# Mutating a nanobody against a Chromobacterium phage tail assembly chaperone-like protein

The target was a phage tail assembly chaperone-like domain-containing protein from Chromobacterium.

Target sequence: MIVYFSPSRCGFYDQDSSIRPEDAVEVTLDAYHALLDAQAAGAVIGVDDKGQPVARPKPPATLDEQAAQARLFRDELLKDALAVLDRHASQKSYGIPTTLIEEQARQWAVYAQALRDVPQQPDFPVKTTWPAKPQ

Starting nanobody, numbered sequentially along the chain: QVQLQESGGGLVQPGGSLRLSCAASGFTISSRLMYWVRQAPEKGLEWVSTIEYKEGKTYYKDSVKGRFTVSRDNAKNTLYLQMNSLKPEDAAQYYCAALENFTLFGLGYRGQGTQVTVSS

Modelled complex:
């Protein structure tokens, strides 16, 4: 049995697909399965000079991509730390027993500031030192 | 509306067996290439087995060949995967799927999956 590959869509269709593009070329099921295995191993699927599907190595993340990922992770951690500090401040303001003692709240504030400073580390984003979360 | 419902997963010891089922509605499995794929937590989707619709020829990833058997019951519109001699590396979320679109994994339709856990 044969599957079809459309170079313009970079996609696969079964033999009797009603949505198969006119540019589709034949690919054996064995070749299709080999491409699935390559993709599972991290390859990206592209189109060769003859319009056939080909597995290529995935490019490594750029410095900009690494920095963006690190900032997203930092922002998630910072959001949690600020929620802890907001709860402490609210409890104090309304005279409710606080979940944290003042020294614990201060440790969370130091942690939050260290998170803000992560992008200023000398080796950012290639090597990032993550501050330890308070207990 | 097209739906696929996987079932039959569970906890099994190494060397044990499980039989997965995939009940389909909204289309006829005997008219489509049907697949079993799996996803382990540290890995992306991995092809496991294919059954073609015309002559029912079956295909297997090398690591499961001889241990897994894909089959279908056209009257019940249900796809099966018999898994024997299970190994820790077979632990994953298992999905059935049909090739429908232009992406490589062609997962135009898939269910929510069924978990297979192999205790070490």
């Amino acid at each position: 049995m044969i599957v079809y590959f459309s170079p313009s869509r970079c996609g696969f269709y079964d033999q009797d697909s009603s949505i198969r593009p006119e540019d589709a070329v034949e690919v054996t099921l064995d070749a299709y399965h080999a491409l699935l295995d390559a993709q599972a191993a991290g390859a990206v699927i592209g189109v060769d000079d003859k319009g056939q599907p080909v597995a290529r190595p995935k490019p490594p993340a750029t410095l900009d991509e690494q920095a963006a990922q690190a900032r997203l992770f930092r922002d998630e951690l910072l959001k949690d730390a600020l929620a802890v500090l907001d709860r402490h401040a609210s409890q104090k303001s309304y005279g409710i027993p606080t979940t944290l003692i003042e020294e614990q709240a201060r440790q969370w504030a130091v942690y939050a500031q260290a998170l803000r400073d992560v992008p200023q580390q000398p080796d950012f984003p290639v090597k990032t030192t993550w501050p330890a979360k308070p207990q | 509306q097209v739906q696929l419902q996987e079932s039959g997963g569970g906890l099994v010891q190494p060397g044990g067996s499980l039989r997965l089922s995939c009940a389909a509605s909204g289309f006829t499995i005997s008219s489509r290439l049907m697949y079993w794929v799996r996803q382990a937590p540290e890995k992306g989707l991995e092809w496991v087995s294919t059954i073609e619709y015309k002559e029912g020829k079956t295909y297997y990833k090398d690591s499961v060949k001889g241990r897994f058997t894909v089959s279908r019951d056209n009257a019940k519109n249900t796809l099966y995967l018999q898994m024997n001699s299970l190994k820790p590396e077979d632990a994953a979320q298992y999905y059935c799927a049909a090739l429908e679109n232009f992406t490589l994994f062609g997962l135009g339709y898939r269910g929510q999956g069924t978990q297979v856990t192999v205790s070490s």

All structures and binding outcomes here were computed predictions, not measurements.

1. The binder bearing Leu99Tyr and Leu104Ala in CDR3 was predicted to stick to the target far worse than the starting design. Leu99 had rested against target Phe12, Tyr13 and Asp14, and Leu104 against a largely hydrophobic patch of target Phe12, Tyr32, Leu35, Leu36, Gln39 and Ile45. The candidate could not be placed reliably. Alanine may have underfilled the patch, or tyrosine crowded its site. The starting nanobody remained the working design.

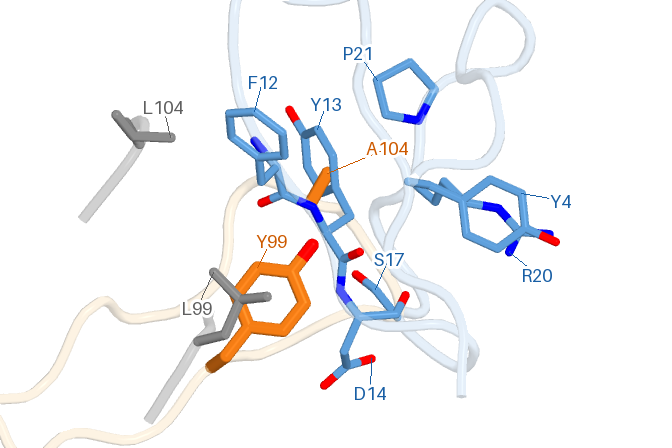
Leu104Ala and Leu99Tyr overlaid on the earlier pose near target Phe12, Tyr13 and Asp14, with old side chains gray, new ones orange and target residues blue. These views use one predicted model apiece and draw its polar contacts as dashes; the discussion ignores those that don't recur across predictions.

2. The Leu33Phe, Tyr53Asp and Tyr59Gln candidate showed greatly reduced predicted binding and no dependable pose. In CDR1, Leu33 had contacted target Met1 and Leu29. In CDR2, Tyr53 had hydrogen-bonded to target Asp16, and Tyr59 had lain against target Leu29 and His33. Repulsion between the new aspartate and target Asp16 was one plausible cause.

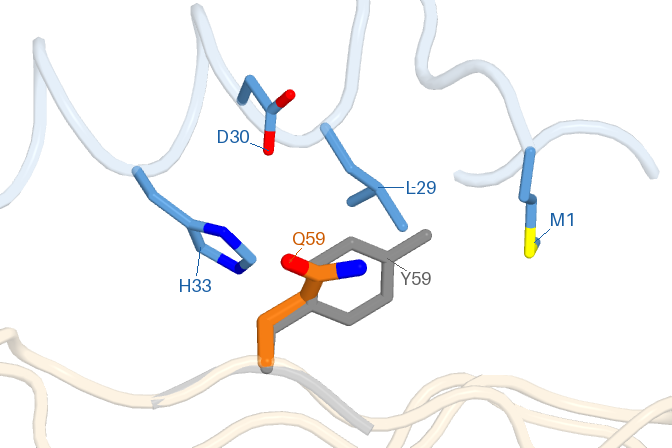
Tyr59Gln overlaid on the earlier pose near target Leu29 and His33.

3. The modelled affinity conferred by Gly106Pro in CDR3 roughly equalled that of the working design. Glycine had grazed target Tyr32, and proline also brushed Leu36 and Gln39. Binder Leu104, however, lost its packing with target Phe12 and Ile45, perhaps cancelling any gain. Glycine was kept.

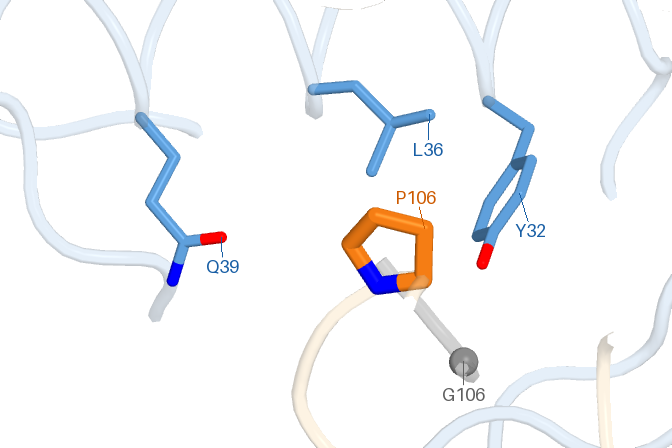
Gly106Pro beside target Tyr32, Leu36 and Gln39.

4. Applied to the working design, Leu33Gly, Glu52Asn and Phe102Glu strongly disfavored predicted binding. Binder Leu33 and Glu52 had both touched target Met1, while Phe102 had lain along target Arg9, Gly11 and Tyr13. No convincing complex emerged. Removing the leucine side chain probably cost hydrophobic contact, though its effect could not be separated from the others.

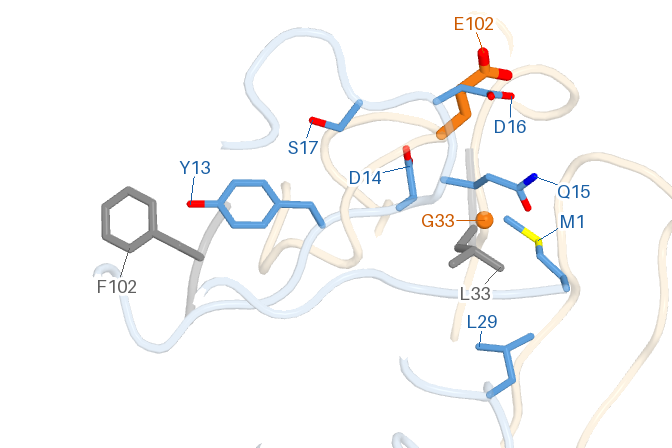
Phe102Glu and Leu33Gly overlaid on the earlier pose near target Met1, Tyr13 and Leu29.

5. Tyr59Pro and Leu99Ile in the binder produced looser computed binding than the working design, with an uncertain pose. Proline removed the ring that had met target Leu29 and His33 and may have strained the backbone. Isoleucine branches closer to the backbone than leucine and may have fitted less well against target Phe12 and Tyr13.

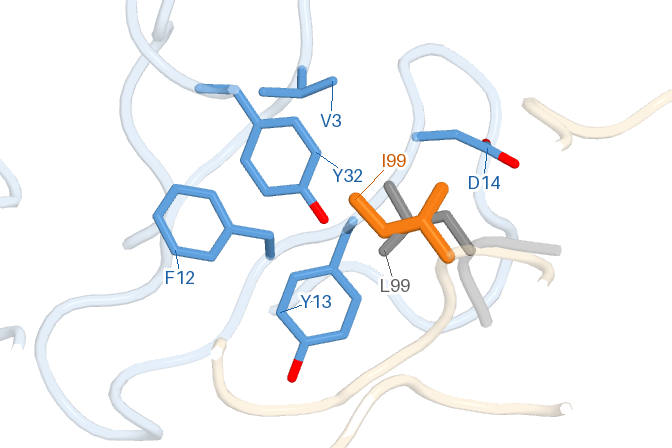
Leu99Ile beside target Phe12, Tyr13 and Asp14.

6. For Glu52Asp, Tyr53His and Leu99Ala, the model expected binding to fall sharply. The new contacts could not be established. Histidine might not have reproduced the hydrogen bonds from binder Tyr53 to the side chain and backbone of target Asp16, and alanine offered less surface to target Phe12 and Tyr13.

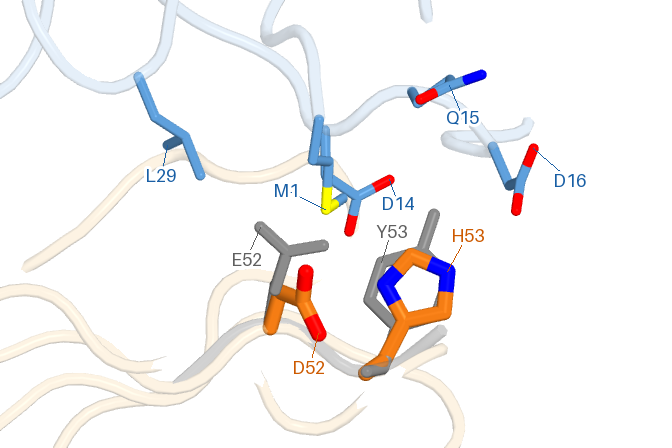
Tyr53His and Glu52Asp overlaid on the earlier pose near target Met1, Asp14 and Asp16.

7. The binder bearing Glu52Asp and Phe102Gln was predicted to hold the target better than the working design. Asp52 kept the contact with target Met1. Gln102 only skimmed target Phe12, giving up the earlier packing and the backbone hydrogen bonds to target Gly11 and Phe12. Meanwhile, binder Tyr53 gained a hydrogen bond to target Asp14, and binder Lys54 settled against target Met1. The shorter acid may have let CDR2 sit closer, but neither mutation was tested alone. Both were carried forward.

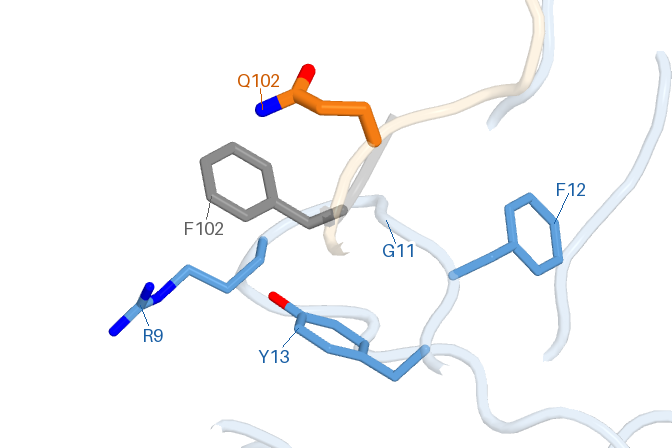
Phe102Gln beside target Arg9, Gly11, Phe12 and Tyr13.

8. The Asp52Met and Asn101Trp candidate showed much weaker modelled binding than the updated working design. Asp52 had adjoined target Met1, and Asn101 in CDR3 had met target Tyr13 and Ile19. Larger nonpolar side chains may have lacked room despite these hydrophobic neighbors, although there was no trustworthy pose to confirm it.

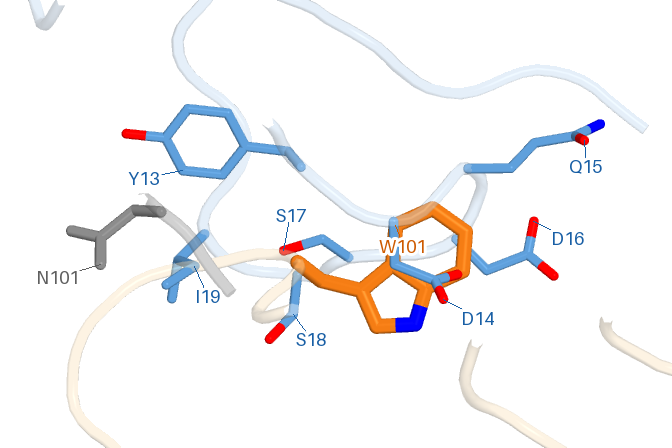
Asn101Trp overlaid on the earlier pose near target Tyr13 and Ile19.

9. The predicted affinity conferred by Leu99Asp trailed far behind that of the working design. Leucine had nestled against target Val3, Phe12, Tyr13 and Asp14, whereas the candidate found no clear placement. Keeping the existing pose would probably have buried a negative charge among nonpolar groups and next to another acid.

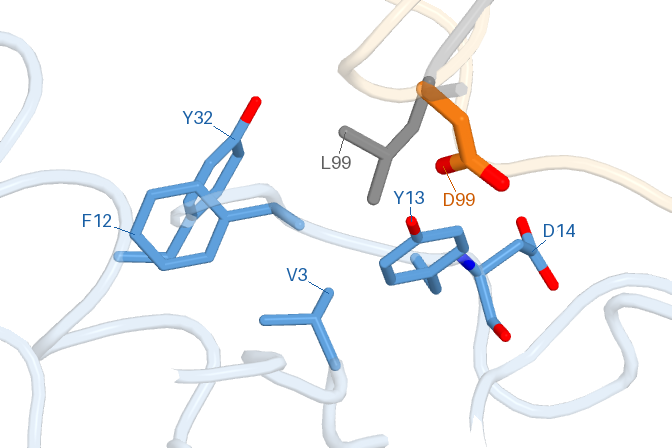
Leu99Asp overlaid on the earlier pose near target Val3, Phe12 and Asp14.

10. Applied to the working design, Ser31Asp and Leu33Ile in CDR1 heavily disfavored computed binding, leaving the pose unresolved. Ser31 had made no lasting contact, but Leu33 had touched target Met1 and Leu29 and formed a backbone hydrogen bond to Asp14. Altered branching could have disturbed that fit, or the added charge could have repelled target Asp14.

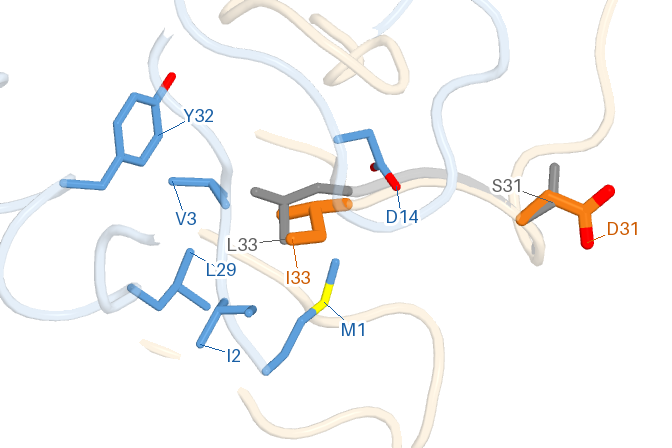
Leu33Ile and Ser31Asp overlaid on the earlier pose near target Met1, Asp14 and Leu29.

11. Compared with the working design, Thr103Asp in CDR3 produced tighter predicted binding. Threonine had lightly brushed target Cys10 and Phe12, and aspartate did the same with Gly11 and Phe12, while binder Asn101 lost its packing against target Tyr13. These contacts did not explain the gain. Asp103 joined the working design.

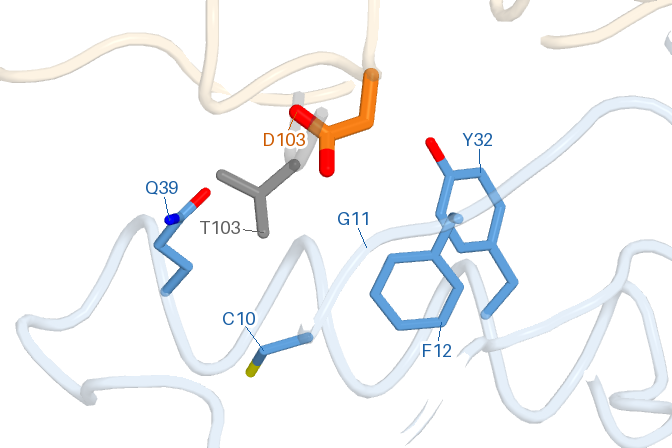
Thr103Asp beside target Cys10, Gly11 and Phe12.

12. For Glu100Gly in CDR3, the model expected binding to drop steeply. A faint contact with target Ser17 gave way to one with Phe12, and binder Lys54 came away from target Met1. Such small changes hardly accounted for the loss, so glycine may have altered how this version of the loop was held.

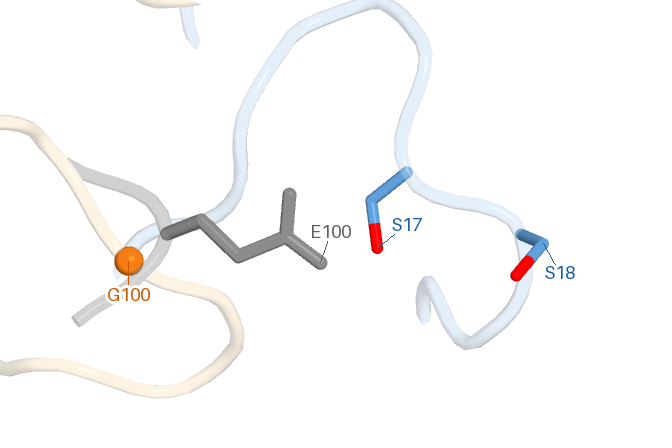
Glu100Gly beside target Ser17 and Ser18.

13. The binder bearing Leu33Ile and the reversions Gln102Phe and Asp103Thr was predicted to stick less well than the working design. Ile33 still reached target Met1 but lost Leu29 and the backbone bond to Asp14. Binder Tyr53 also lost hydrogen bonds to target Asp14 and the Asp16 backbone. Phe102 leaned on target Tyr13 and Ile19, apparently without compensating, and Thr103 stayed peripheral.

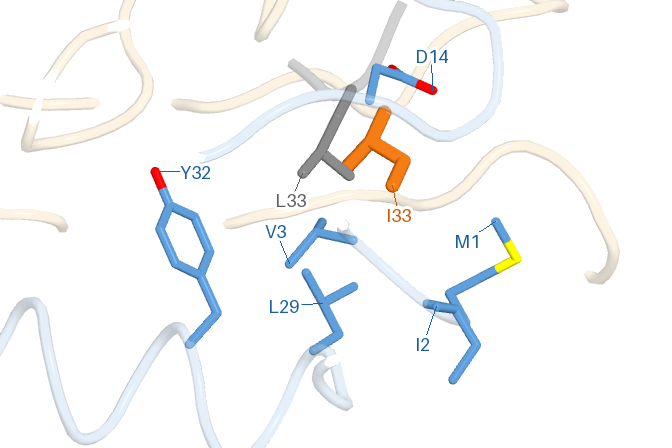
Leu33Ile beside target Met1, Asp14 and Leu29.

14. The Phe105Asp candidate showed far poorer predicted binding. The CDR3 phenylalanine had covered target Leu36, Gln39 and Ile45, whereas aspartate made no persistent contact. This single mutation suggested that the patch needed a nonpolar partner, which a short carboxylate that favors water could not supply.

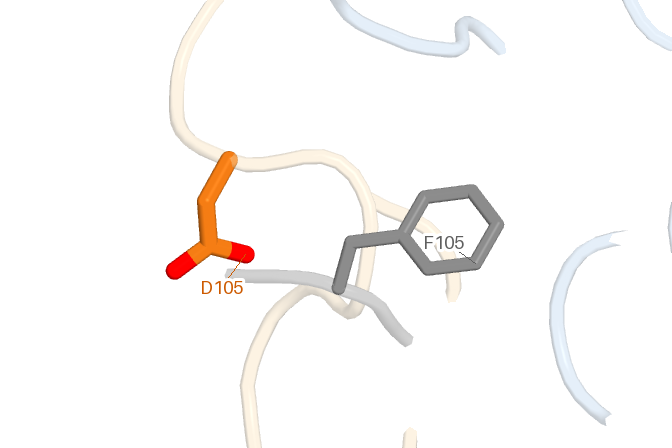
Phe105Asp with the old binder overlaid on the new pose and no target residue near enough to draw.

15. The computed affinity conferred by Arg32Leu and Leu99Ser fell far short of the working design's. Binder Arg32 had only grazed target Asp14, while Leu99 had pressed against target Val3, Tyr13 and Asp14. Small, polar serine may have surrendered that packing with nothing to replace it, but the complex was too uncertain to tell.

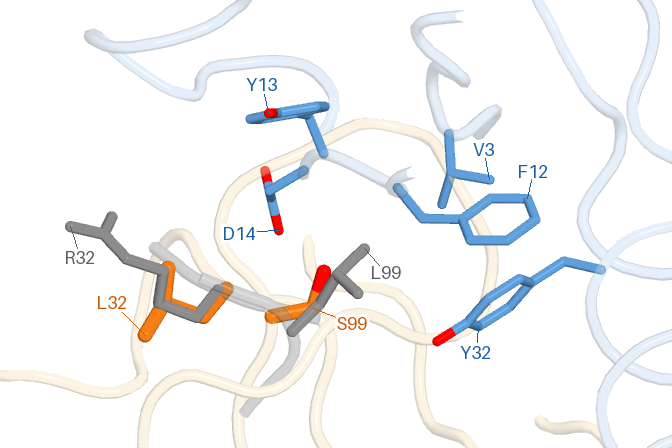
Leu99Ser and Arg32Leu overlaid on the earlier pose near target Val3, Tyr13 and Asp14.

16. Applied to the working design, Leu33Ile, Tyr59Ile and Phe105Trp strongly disfavored modelled binding and gave no credible pose. The first two reshaped side chains that had shared target Leu29, and the third enlarged the ring facing target Leu36, Gln39 and Ile45. All three replacements were hydrophobic, suggesting that shape mattered too.

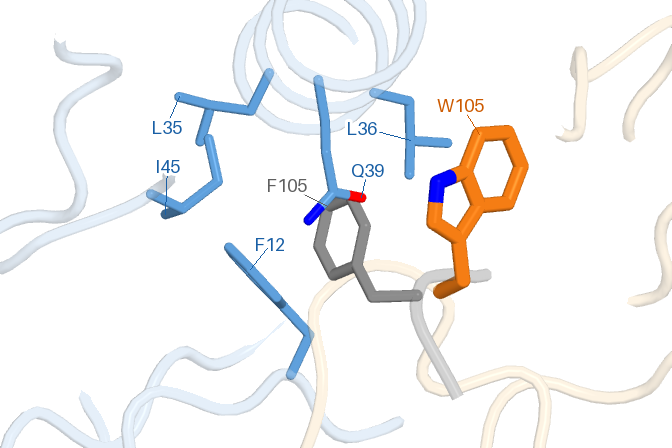
Phe105Trp beside target Leu36, Gln39 and Ile45.

17. Leu99Pro, Glu100Gly and Leu107Phe in CDR3 produced tighter predicted binding than the working design. The pose shifted, leaving Pro99 and Gly100 without stable contacts, while Phe107 engaged target Leu36 and Ala40, which leucine had not. Binder Tyr35 gained packing with target Leu36, and framework Leu45 with target Ala40. Binder Leu33 traded target Leu29 and Asp14 for Tyr32, and binder Tyr53 lost packing with target Asp14. Since Glu100Gly alone had been harmful, its effect evidently depended on its companions, perhaps through a reshaped loop. All three were kept.

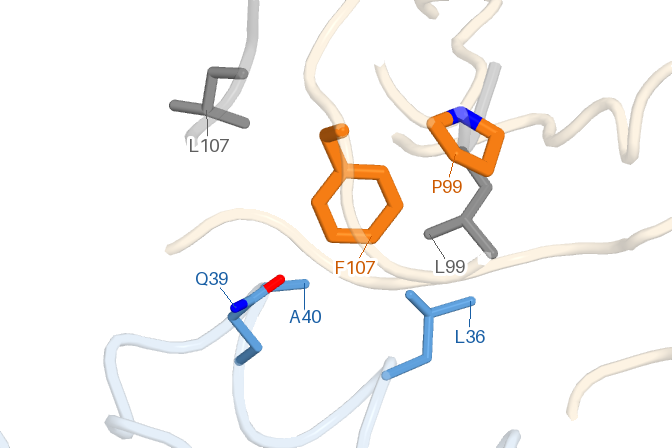
Leu99Pro and Leu107Phe with the old binder overlaid on the new pose, showing target Leu36, Gln39 and Ala40.

18. For Leu33Tyr, the model expected binding to fall far below that of the working design. Leucine had fitted against target Met1 and Tyr32, and the candidate could not be positioned with confidence. The larger ring and its hydroxyl probably did not suit that space.

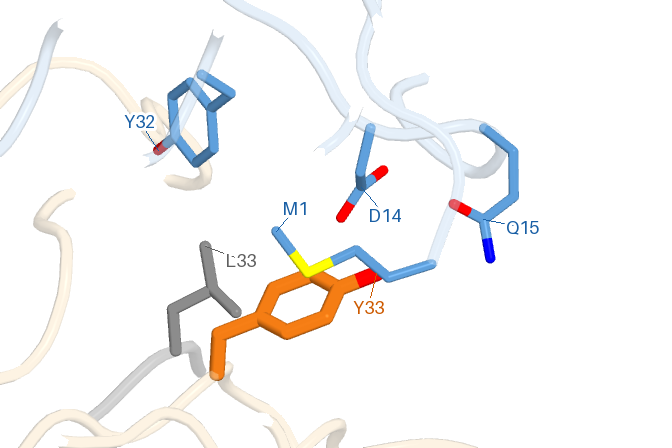
Leu33Tyr beside target Met1, Asp14 and Tyr32.

Candidate 17 was the best design overall, with predicted binding far better than at the start. It carried Glu52Asp, Leu99Pro, Glu100Gly, Phe102Gln, Thr103Asp and Leu107Phe, and its interface was modelled with confidence.

Final sequence: QVQLQESGGGLVQPGGSLRLSCAASGFTISSRLMYWVRQAPEKGLEWVSTIDYKEGKTYYKDSVKGRFTVSRDNAKNTLYLQMNSLKPEDAAQYYCAAPGNQDLFGFGYRGQGTQVTVSS

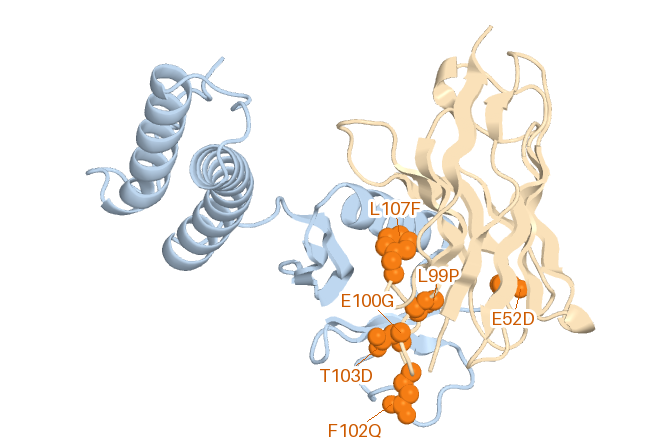
The final complex, with the target pale blue, the binder pale orange and side chains that differ from the start as orange spheres.

The predictions favored large nonpolar side chains at binder positions 104, 105 and 107. In the final pose, Leu104 lay on target Met1, Val3 and Phe12 through Asp14. Phe105 filled the patch around target Tyr32, Leu35, Leu36 and Ile45, and Phe107 extended the coverage to target Ala40. Leucine was preferred at binder position 33, where every replacement, alone or in combination, accompanied weaker predicted binding.

They also favored polar partners for the target's acids: binder Tyr53 hydrogen-bonded to target Asp14, Lys54 formed salt bridges with target Asp14 and Asp16, and Lys61 formed one with target Asp37. The binder's aromatic Tyr35, Trp47 and Tyr59 lined the target's helical face, supported by hydrogen bonds from Thr50 to target His33 and from the Leu45 backbone to target Ala40 and Ala41. Several of these positions were never varied, so their roles rested on the modelled contacts alone.

The predictions argued against acids facing hydrophobic patches, extra bulk at binder position 33, and giving up the packing of binder Leu99 without new contacts elsewhere.